# Nanobody variants against a bacterial thiamine-binding protein domain

A single tyrosine, set in a β-strand, was the only aromatic residue at the site examined on a bacterial thiamine-binding protein domain-containing protein. A short loop led into that strand, and nearby helices carried mostly charged and polar side chains. Every structure described here was predicted, and every binding outcome was inferred from those predictions, with nothing measured.

Target sequence: MMVVAEISAFPIGEGESLSEPVAEVVKIIKESGLNYQIGAMATTVEGEWDQIIELFTRCRNKLIESSNRVYMSLKTDERKTETHGIAHKIKAVEEKI

Starting nanobody (VHH) sequence: EVQLVESGGGVVQPGGSLRLSCAASGFTFGKYAMYWYRQAAGIERELIAYILALGGTTYVDSVKGRFTISRDNSENTMYLQMNSLRAEDTGLYYCARYRGGEGVSLESPEDRYHWGQGTLVTVSS

Predicted structure:
């Protein structure tokens, strides 16, 4: 069953630069083998529930290595769609009309 | 280039055992969840088990207690130990990895994965 997740994770209290820790989180997501879309505020990922949870855990573990305080959020949209994605494909076509 | 090569299939009697291997190359094996699928003649491929990058395993009900998935990251190889084989376990066994990437959709099973060529398992007397 496919899960669409939005992951946001960053350290709190790192001073002026957050780019390096955020870049490490994005790298973990990119190297997960899952489909993803990087956004301005968060990264969207698609996969099985337990893959999403493992990925989220890896992001947390990375940030906590170098930070005393970490802010994270995970939002999920779980879809019991047909394996061929028929409903999703119909929606995508309708949006282009 | 991602390559997945299955081996270890063969003919076995009901109640017998086989160990399948999936040799992987062209990617950092230890960072990916890996999957076993099987396909009986005339039907769609079905998921049977997968193993997460960190080692967590998941099985479908029909193989729980009989099949064990494992991985050796130092050898870039995934395994499927199949015990107590039944006639209904006959089929072509594939290993798979998600294709992955930015902007890629998981809508079609065939498009979702990199697939191996499969190894045939026949359970018959």
């Amino acid at each position: 069953m496919m899960v669409v997740a939005e992951i946001s994770a960053f350290p709190i209290g790192e001073g002026e630069s957050l780019s390096e820790p955020v870049a490490e989180v994005v790298k973990i997501i990119k190297e997960s083998g899952l489909n993803y879309q990087i956004g301005a505020m968060a990264t969207t990922v698609e996969g099985e529930w337990d893959q999403i949870i493992e990925l989220f855990t890896r992001c947390r573990n990375k940030l906590i290595e170098s930070s005393n305080r970490v802010y994270m959020s995970l939002k999920t949209d779980e879809r019991k769609t047909e394996t061929h994605g028929i409903a999703h494909k119909i929606k995508a076509v309708e949006e282009k009309i | 280039e991602v390559q997945l090569v299955e081996s270890g299939g063969g003919v076995v009697q009901p109640g017998g055992s086989l160990r399948l291997s999936c040799a992987a190359s062209g990617f950092t094996f230890g960072k990916y969840a890996m999957y076993w699928y099987r396909q009986a003649a005339g039907i769609e491929r079905e998921l049977i088990a997968y193993i997460l990058a960190l080692g967590g395993t998941t099985y479908v009900d029909s193989v729980k207690g009989r099949f064990t998935i494992s991985r050796d990251n130092s050898e870039n190889t995934m395994y499927l130990q199949m015990n107590s084989l039944r006639a209904e376990d006959t089929g072509l066994y594939y290993c798979a990895r998600y294709r992955g990437g930015e902007g890629v959709s998981l809508e079609s099973p065939e498009d979702r994965y990199h697939w191996g060529q499969g190894t045939l398992v026949t359970v018959s007397s």

Each step applied one or more mutations to the current lead, meaning the highest-ranked design up to that point, and was compared with it. All mutations were in the binder's three complementarity-determining regions, CDR1 to CDR3. Numbering ran sequentially along each chain and followed no antibody scheme.

## CDR1 and CDR2 side chains

Step 1, Y50N in CDR2, lowered predicted affinity. The mutation replaced a large aromatic side chain with a short amide. Neither the starting design nor the variant could be placed reliably on the target, so no contacts were available to explain the difference. The starting design remained the current lead.

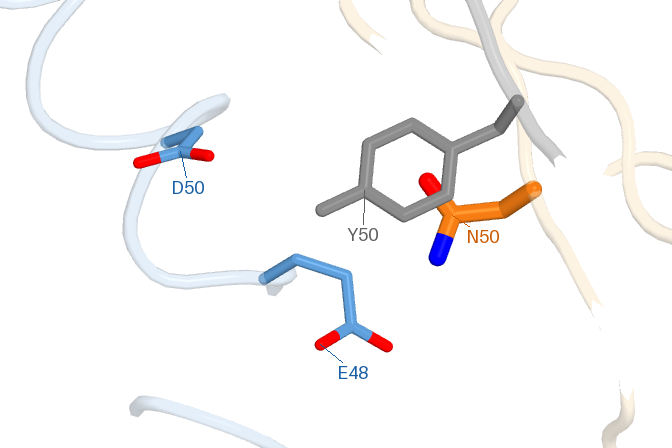
Binder mutation Y50N, with the old side chain in gray, the new one in orange, and target residues E48 and D50 in blue. These views use one predicted model apiece and draw its polar contacts as dashes; the text goes by what most predictions agree on, which may be fewer bonds.

In step 2, K31N in CDR1, computed binding went up. The binder had lacked a well-defined position with lysine here, but now adopted one, in which the N31 side chain hydrogen-bonded to the helical target residues E31 and R58. The N31 backbone also bonded to target R58. An amide can both donate and accept hydrogen bonds, which suits a neighboring acid and base, whereas the longer, positive lysine may have been repelled by the arginine. This variant became the current lead.

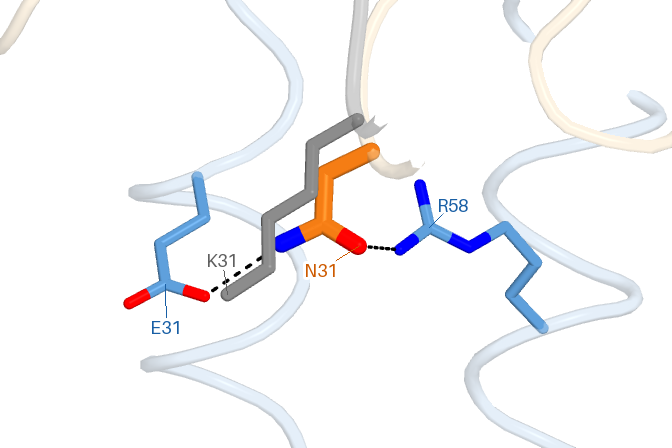
Binder mutation K31N with target residues E31 and R58.

## The CDR3 backbone along the target loop and strand

Step 3 introduced G100D in CDR3, and predicted affinity was far lower. Binder G100 had formed a backbone-to-backbone hydrogen bond with G33 in the target loop, while the aspartate variant had no dependable placement. Such a close approach of two main chains probably left little room for a side chain. Glycine was retained.

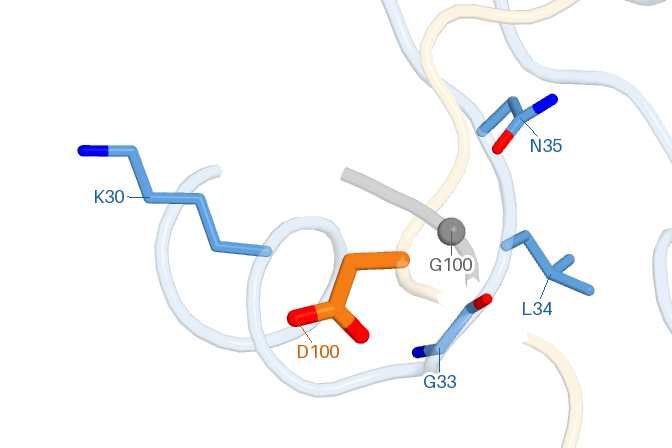
Binder mutation G100D, with the variant laid onto the earlier design's pose, beside target residues K30, G33, L34 and N35.

With G101D in step 4, computed binding fell sharply. The backbone of binder G101 had hydrogen-bonded to target N35 and to the main chain of Y36, the strand tyrosine. After the mutation, the complex could no longer be modelled with confidence. Glycine can adopt backbone angles that are unfavorable for other residues, and CDR3 may have needed that freedom to follow the strand, although the added charge could also have mattered. The current lead was unchanged.

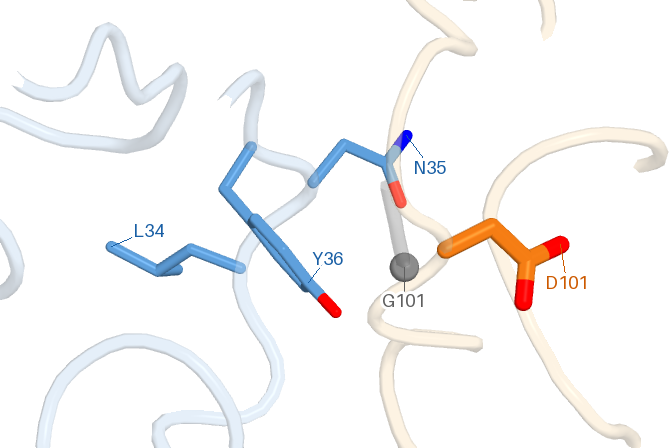
Binder mutation G101D with target residues L34, N35 and Y36.

## The helical face and adjoining loop

Step 5, L54I in CDR2, gave a lower predicted affinity. Binder L54 had rested against target E54 and R58, with its backbone hydrogen-bonded to that glutamate. Isoleucine kept the glutamate contacts but no longer reached the arginine. Elsewhere, binder N31 lost its bonds to target R58 and binder Y32 left target E31, while binder Y50 gained contact with target E48. Moving the side-chain branch closer to the backbone appeared to shift the wider interface, and the mutation was dropped.

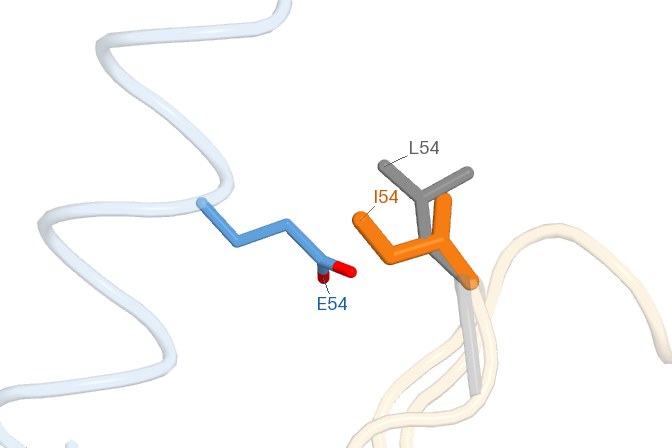
Binder mutation L54I, with the old binder laid onto the new pose, beside target residue E54.

After N31S in step 6, computed binding was about the same. Serine lay against target E31 and preserved the backbone hydrogen bond to target R58, but lacked the side-chain bonds of asparagine. Those bonds therefore seemed dispensable, and the gain in step 2 may have come mainly from replacing lysine with a small, neutral, polar residue. The current lead kept N31.

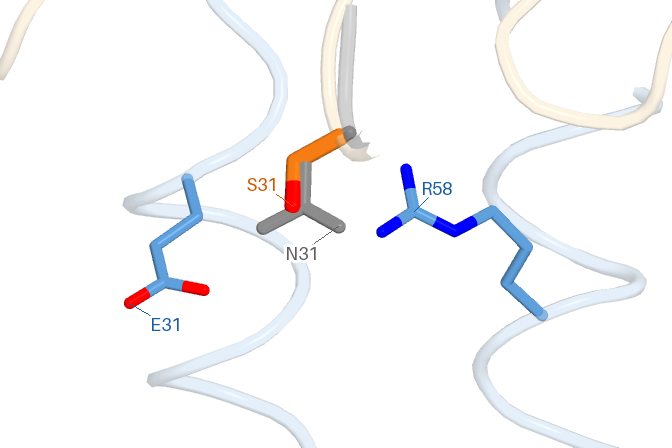
Binder mutation N31S with target residues E31 and R58.

Step 7 combined N31L+L52K+G103N, and predicted affinity dropped steeply. In the current lead, binder N31 had bonded to target E31 and R58, binder L52 had nestled against target D50, Q51 and E54, and binder G103 had paired with the backbone of target Y36. The variant had no reliable orientation. Losing a polar group, charging a packing residue or stiffening CDR3 could each have contributed, and none of the mutations was carried forward.

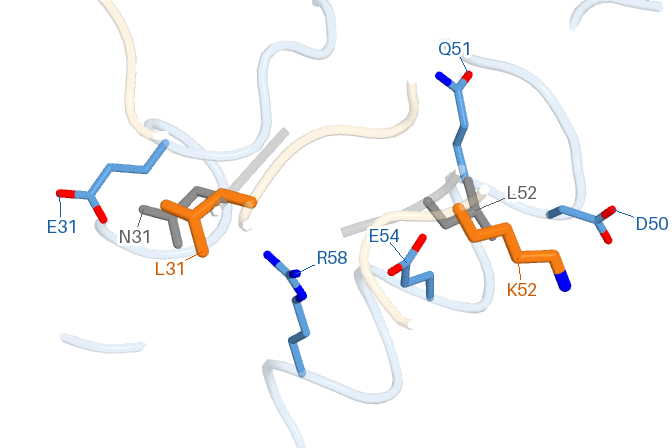
Binder mutations L52K and N31L with target residues E31, D50, Q51, E54 and R58.

## CDR3 and the neighboring CDR2 contacts

For G100N+G101D+P109Y, in step 8, computed binding went down by a large margin. Binder G100 and G101 had supplied main-chain bonds to target G33, N35 and Y36, whereas binder P109 had made no persistent contact. No trustworthy arrangement emerged for the variant. G101D had produced a large loss alone and could have sufficed here, so little could be concluded about the other two mutations. The variant was set aside.

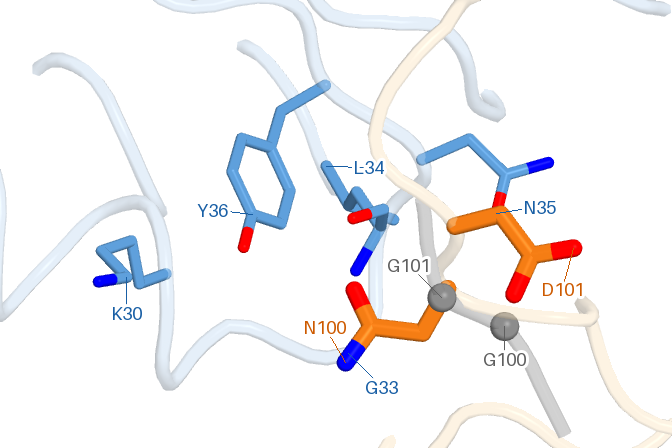
Binder mutations G100N and G101D with target residues K30, G33, L34, N35 and Y36.

Step 9, L52K+Y98D, resulted in much lower predicted affinity. Binder L52 had covered target D50, Q51 and E54, and binder Y98 had leaned on target L34 and Q51. With both replaced, the binder's position became uncertain. Placing two charges where uncharged side chains had met the target may have carried a high cost in shedding water, but their effects were not separated. Neither mutation was kept.

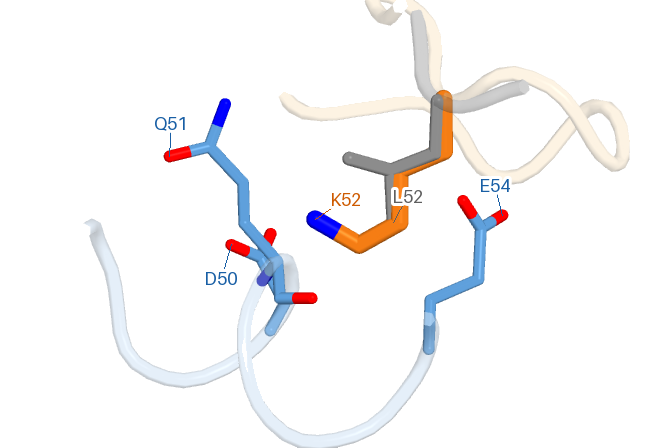
Binder mutation L52K, with the variant laid onto the earlier design's pose, beside target residues D50, Q51 and E54.

Step 10 paired Y98M+L106Y in CDR3, and predicted affinity was higher. Binder M98 lay against target G33, in place of the tyrosine's contacts with target L34 and Q51. Binder position 106 only grazed target N35, both before and after. The slimmer, flexible methionine may have fitted more easily beside the loop, although neither mutation was tested alone. Both were carried into the new current lead.

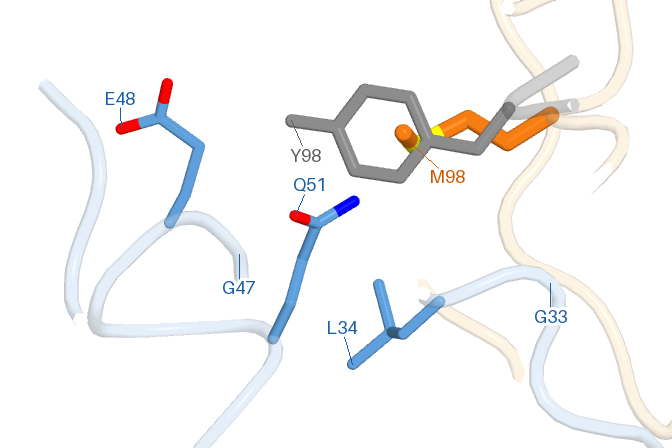
Binder mutation Y98M with target residues G33, L34, G47, E48 and Q51.

When step 11 introduced E102V, computed binding went down. Binder E102 had stretched along target Y36, Q37 and I38, hydrogen-bonding to Q37 and to the backbone of I38. Valine kept only the contact with target Y36, and a backbone bond gained between binder G101 and target N35 did not compensate. The strand apparently favored the reach and hydrogen-bond acceptors of glutamate, which stayed in place.

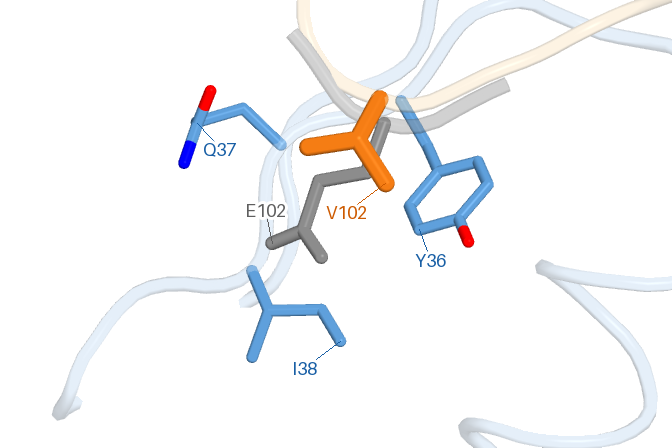
Binder mutation E102V with target residues Y36, Q37 and I38.

In step 12, L52Y+G100S+E102N greatly reduced predicted affinity. The mutations affected the packing of binder L52 against the target helix, the backbone bond from binder G100 to target G33, and the contacts of binder E102 along the strand. The resulting complex was too uncertain to interpret. Extra bulk at the first two positions and shorter reach at the third were all plausible causes, and the current lead stood.

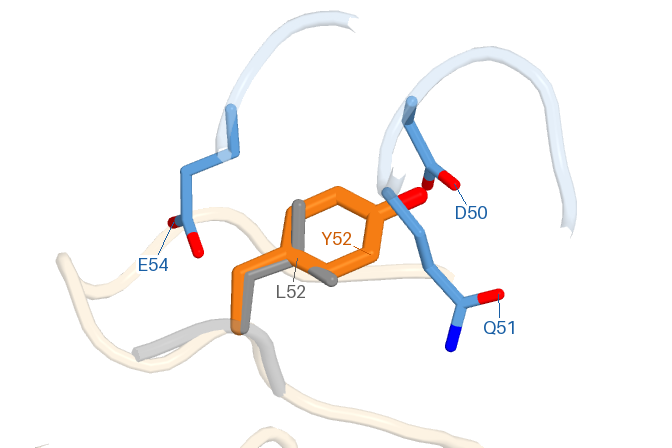
Binder mutation L52Y, with the variant laid onto the earlier design's pose, beside target residues D50, Q51 and E54.

Step 13 made G100S alone, and computed binding fell heavily. Serine still touched target G33, but the main-chain hydrogen bond made by glycine was gone. Together with G100D, this suggested that even a small, neutral side chain disrupted the backbone pairing. It also showed that G100S could have accounted for the loss in step 12. Binder G100 was kept.

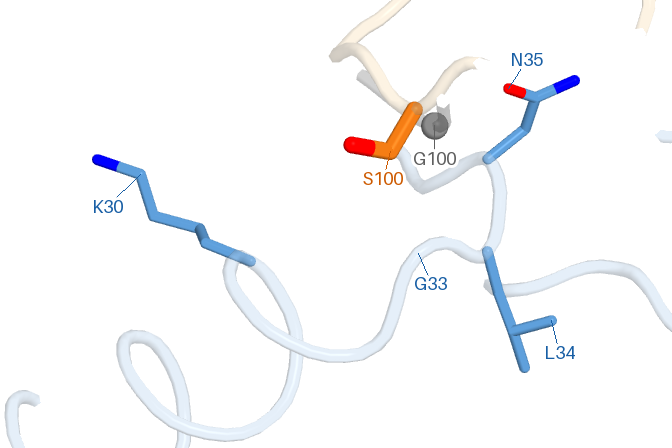
Binder mutation G100S with target residues K30, G33, L34 and N35.

R99T, in step 14, left predicted affinity essentially unchanged. Arginine and threonine each made only glancing contact with target G33. Binder Y106 gained a hydrogen bond to target N35, without evident benefit. Binder position 99 thus seemed much more tolerant than the adjacent glycine, and the current lead continued with R99.

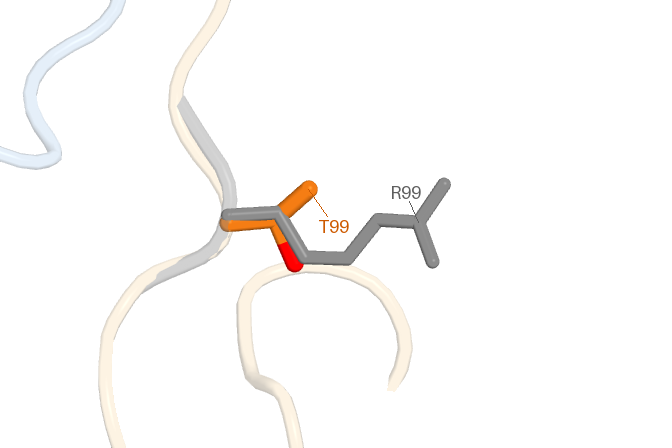
Binder mutation R99T, with no target residue close enough to be drawn.

Step 15 applied A53K+E102W+R112G, and computed binding was far weaker. Binder A53 had sat against target R58 while its backbone bonded to target E54, binder E102 had engaged the strand, and binder R112 had just brushed target M2. The variant found no convincing placement. Lysine beside the target arginine could have been repulsive, and tryptophan lacks the acceptors of glutamate, but no single cause was isolated. All three mutations were discarded.

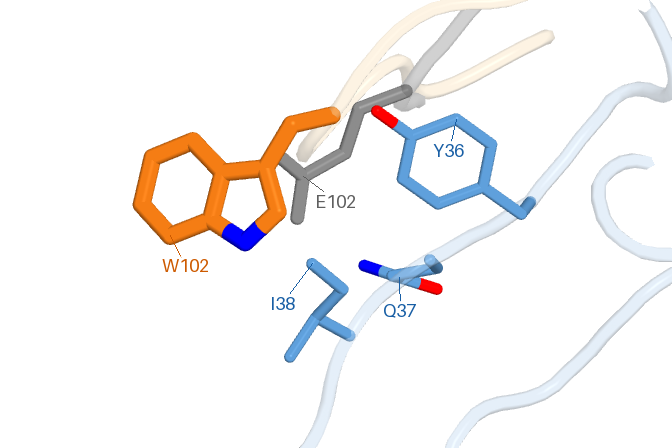
Binder mutation E102W with target residues Y36, Q37 and I38.

## The acidic helix and the span of CDR3

With A33Q+L52K+G56V in step 16, predicted affinity was lower. Binder K52 formed a salt bridge with target D50 and still lay against D50 and E54, but lost the leucine's contact with target Q51. Binder position 33 stayed at the fringe of target Q51, and binder position 56 had no lasting contact in either form.

Elsewhere, binder Y50 and T58 lost their hydrogen bonds to target D50, and Y50 no longer rested against it. New packing of binder N31 with target E31 and R58, and of binder L54 with target T57, did not make up the difference. The salt bridge may have displaced the aspartate's existing partners, though the other mutations could also have contributed. The variant was not adopted.

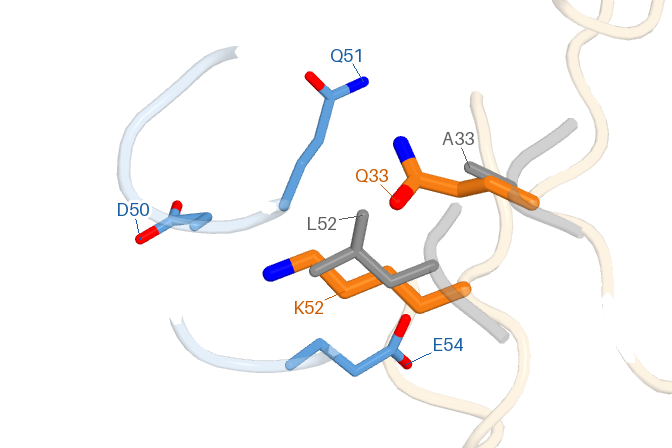
Binder mutations L52K and A33Q with target residues D50, Q51 and E54.

In step 17, M98G+S105D+D111E, computed binding rose. Binder G98 only skimmed target G33, against which methionine had packed. Binder D105 made fuller contact with target A87 than serine had, and binder position 111 remained without a stable target partner. The closer contact at 105 or added flexibility at 98 might have helped, but the contacts offered no clear explanation. The variant became the current lead with all three mutations.

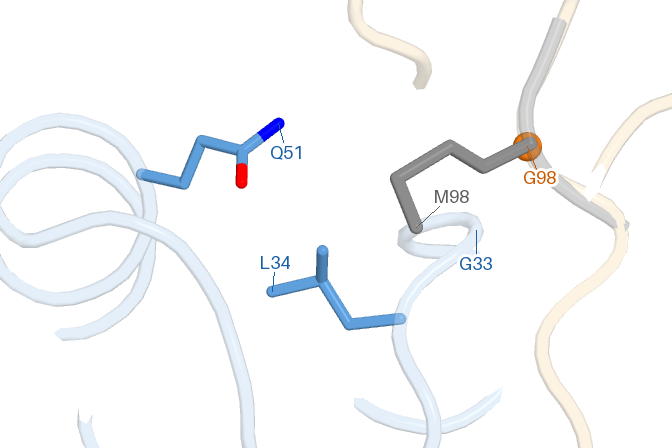
Binder mutation M98G with target residues G33, L34 and Q51.

Step 18 applied L52Y+G100S+E102N to this new background, and predicted affinity was again far lower. Binder L52, G100 and E102 had held the same contacts with the target helix, loop and strand as before step 12, and the variant could not be positioned reliably. The changes from step 17 evidently did not make this combination tolerable, and G100S remained a plausible cause. The mutations were rejected.

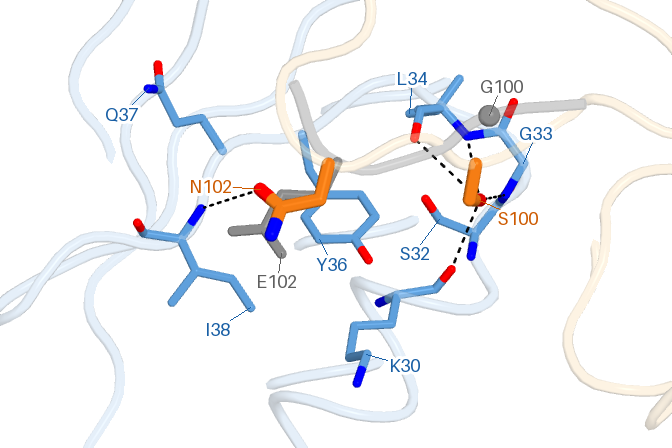
Binder mutations G100S and E102N with target residues K30, S32, G33, L34, Y36, Q37 and I38.

## The whole interface

The best design overall came from step 17 and differed from the start by K31N+Y98G+S105D+L106Y+D111E. Its predicted affinity was far higher than that of the start, and its interface was modelled with moderate confidence.

Final nanobody sequence: EVQLVESGGGVVQPGGSLRLSCAASGFTFGNYAMYWYRQAAGIERELIAYILALGGTTYVDSVKGRFTISRDNSENTMYLQMNSLRAEDTGLYYCARGRGGEGVDYESPEERYHWGQGTLVTVSS

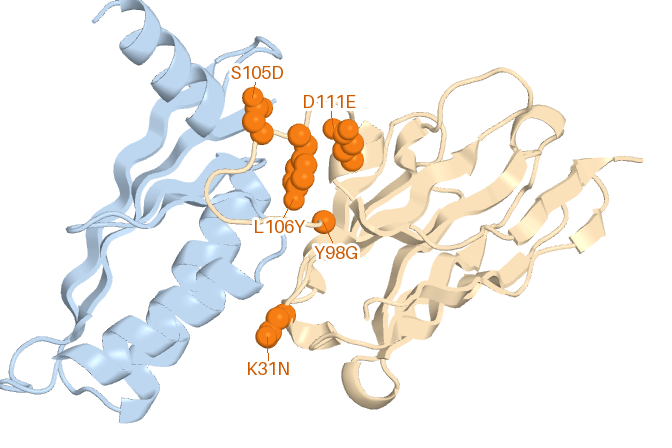
The final complex, with the target in pale blue, the binder in pale orange, and side chains that differ from the start as orange spheres.

The predictions favored a binder whose CDR3 backbone paired with the target loop and strand. Binder G100 bonded to target G33, binder G101 to target L34 and Y36, and binder G103 to target Y36. Glycine was strongly preferred at 100 and 101, while 103 was never changed alone. Between them, a long hydrogen-bond acceptor, binder E102, reached target Q37 and I38. Binder V104 and Y106 rested on target N35, and binder D105 on target A87. Binder position 98 did not require a large side chain, and 99 accepted arginine or threonine.

On the helical face, the predictions favored asparagine or serine at binder position 31, beside target E31 and R58, and leucine at binder position 54. The best design also retained binder Y32 against target E31 to G33, and nonpolar binder L52 and A53 against the helix. Its hydroxyl-bearing side chains supplied further hydrogen bonds, from binder Y35 to target Q51 and from binder Y50 and T58 to target D50.

In the binder, the predictions disfavored added side chains at 100 and 101, lysine at 31, asparagine at 50, isoleucine at 54 and valine at 102. Lysine or tyrosine at 52 always accompanied lower computed binding, although both were tested only in combinations. Overall, the models favored close backbone pairing and intact hydrogen bonds around target D50, and a new salt bridge to that residue was no assurance of higher predicted affinity.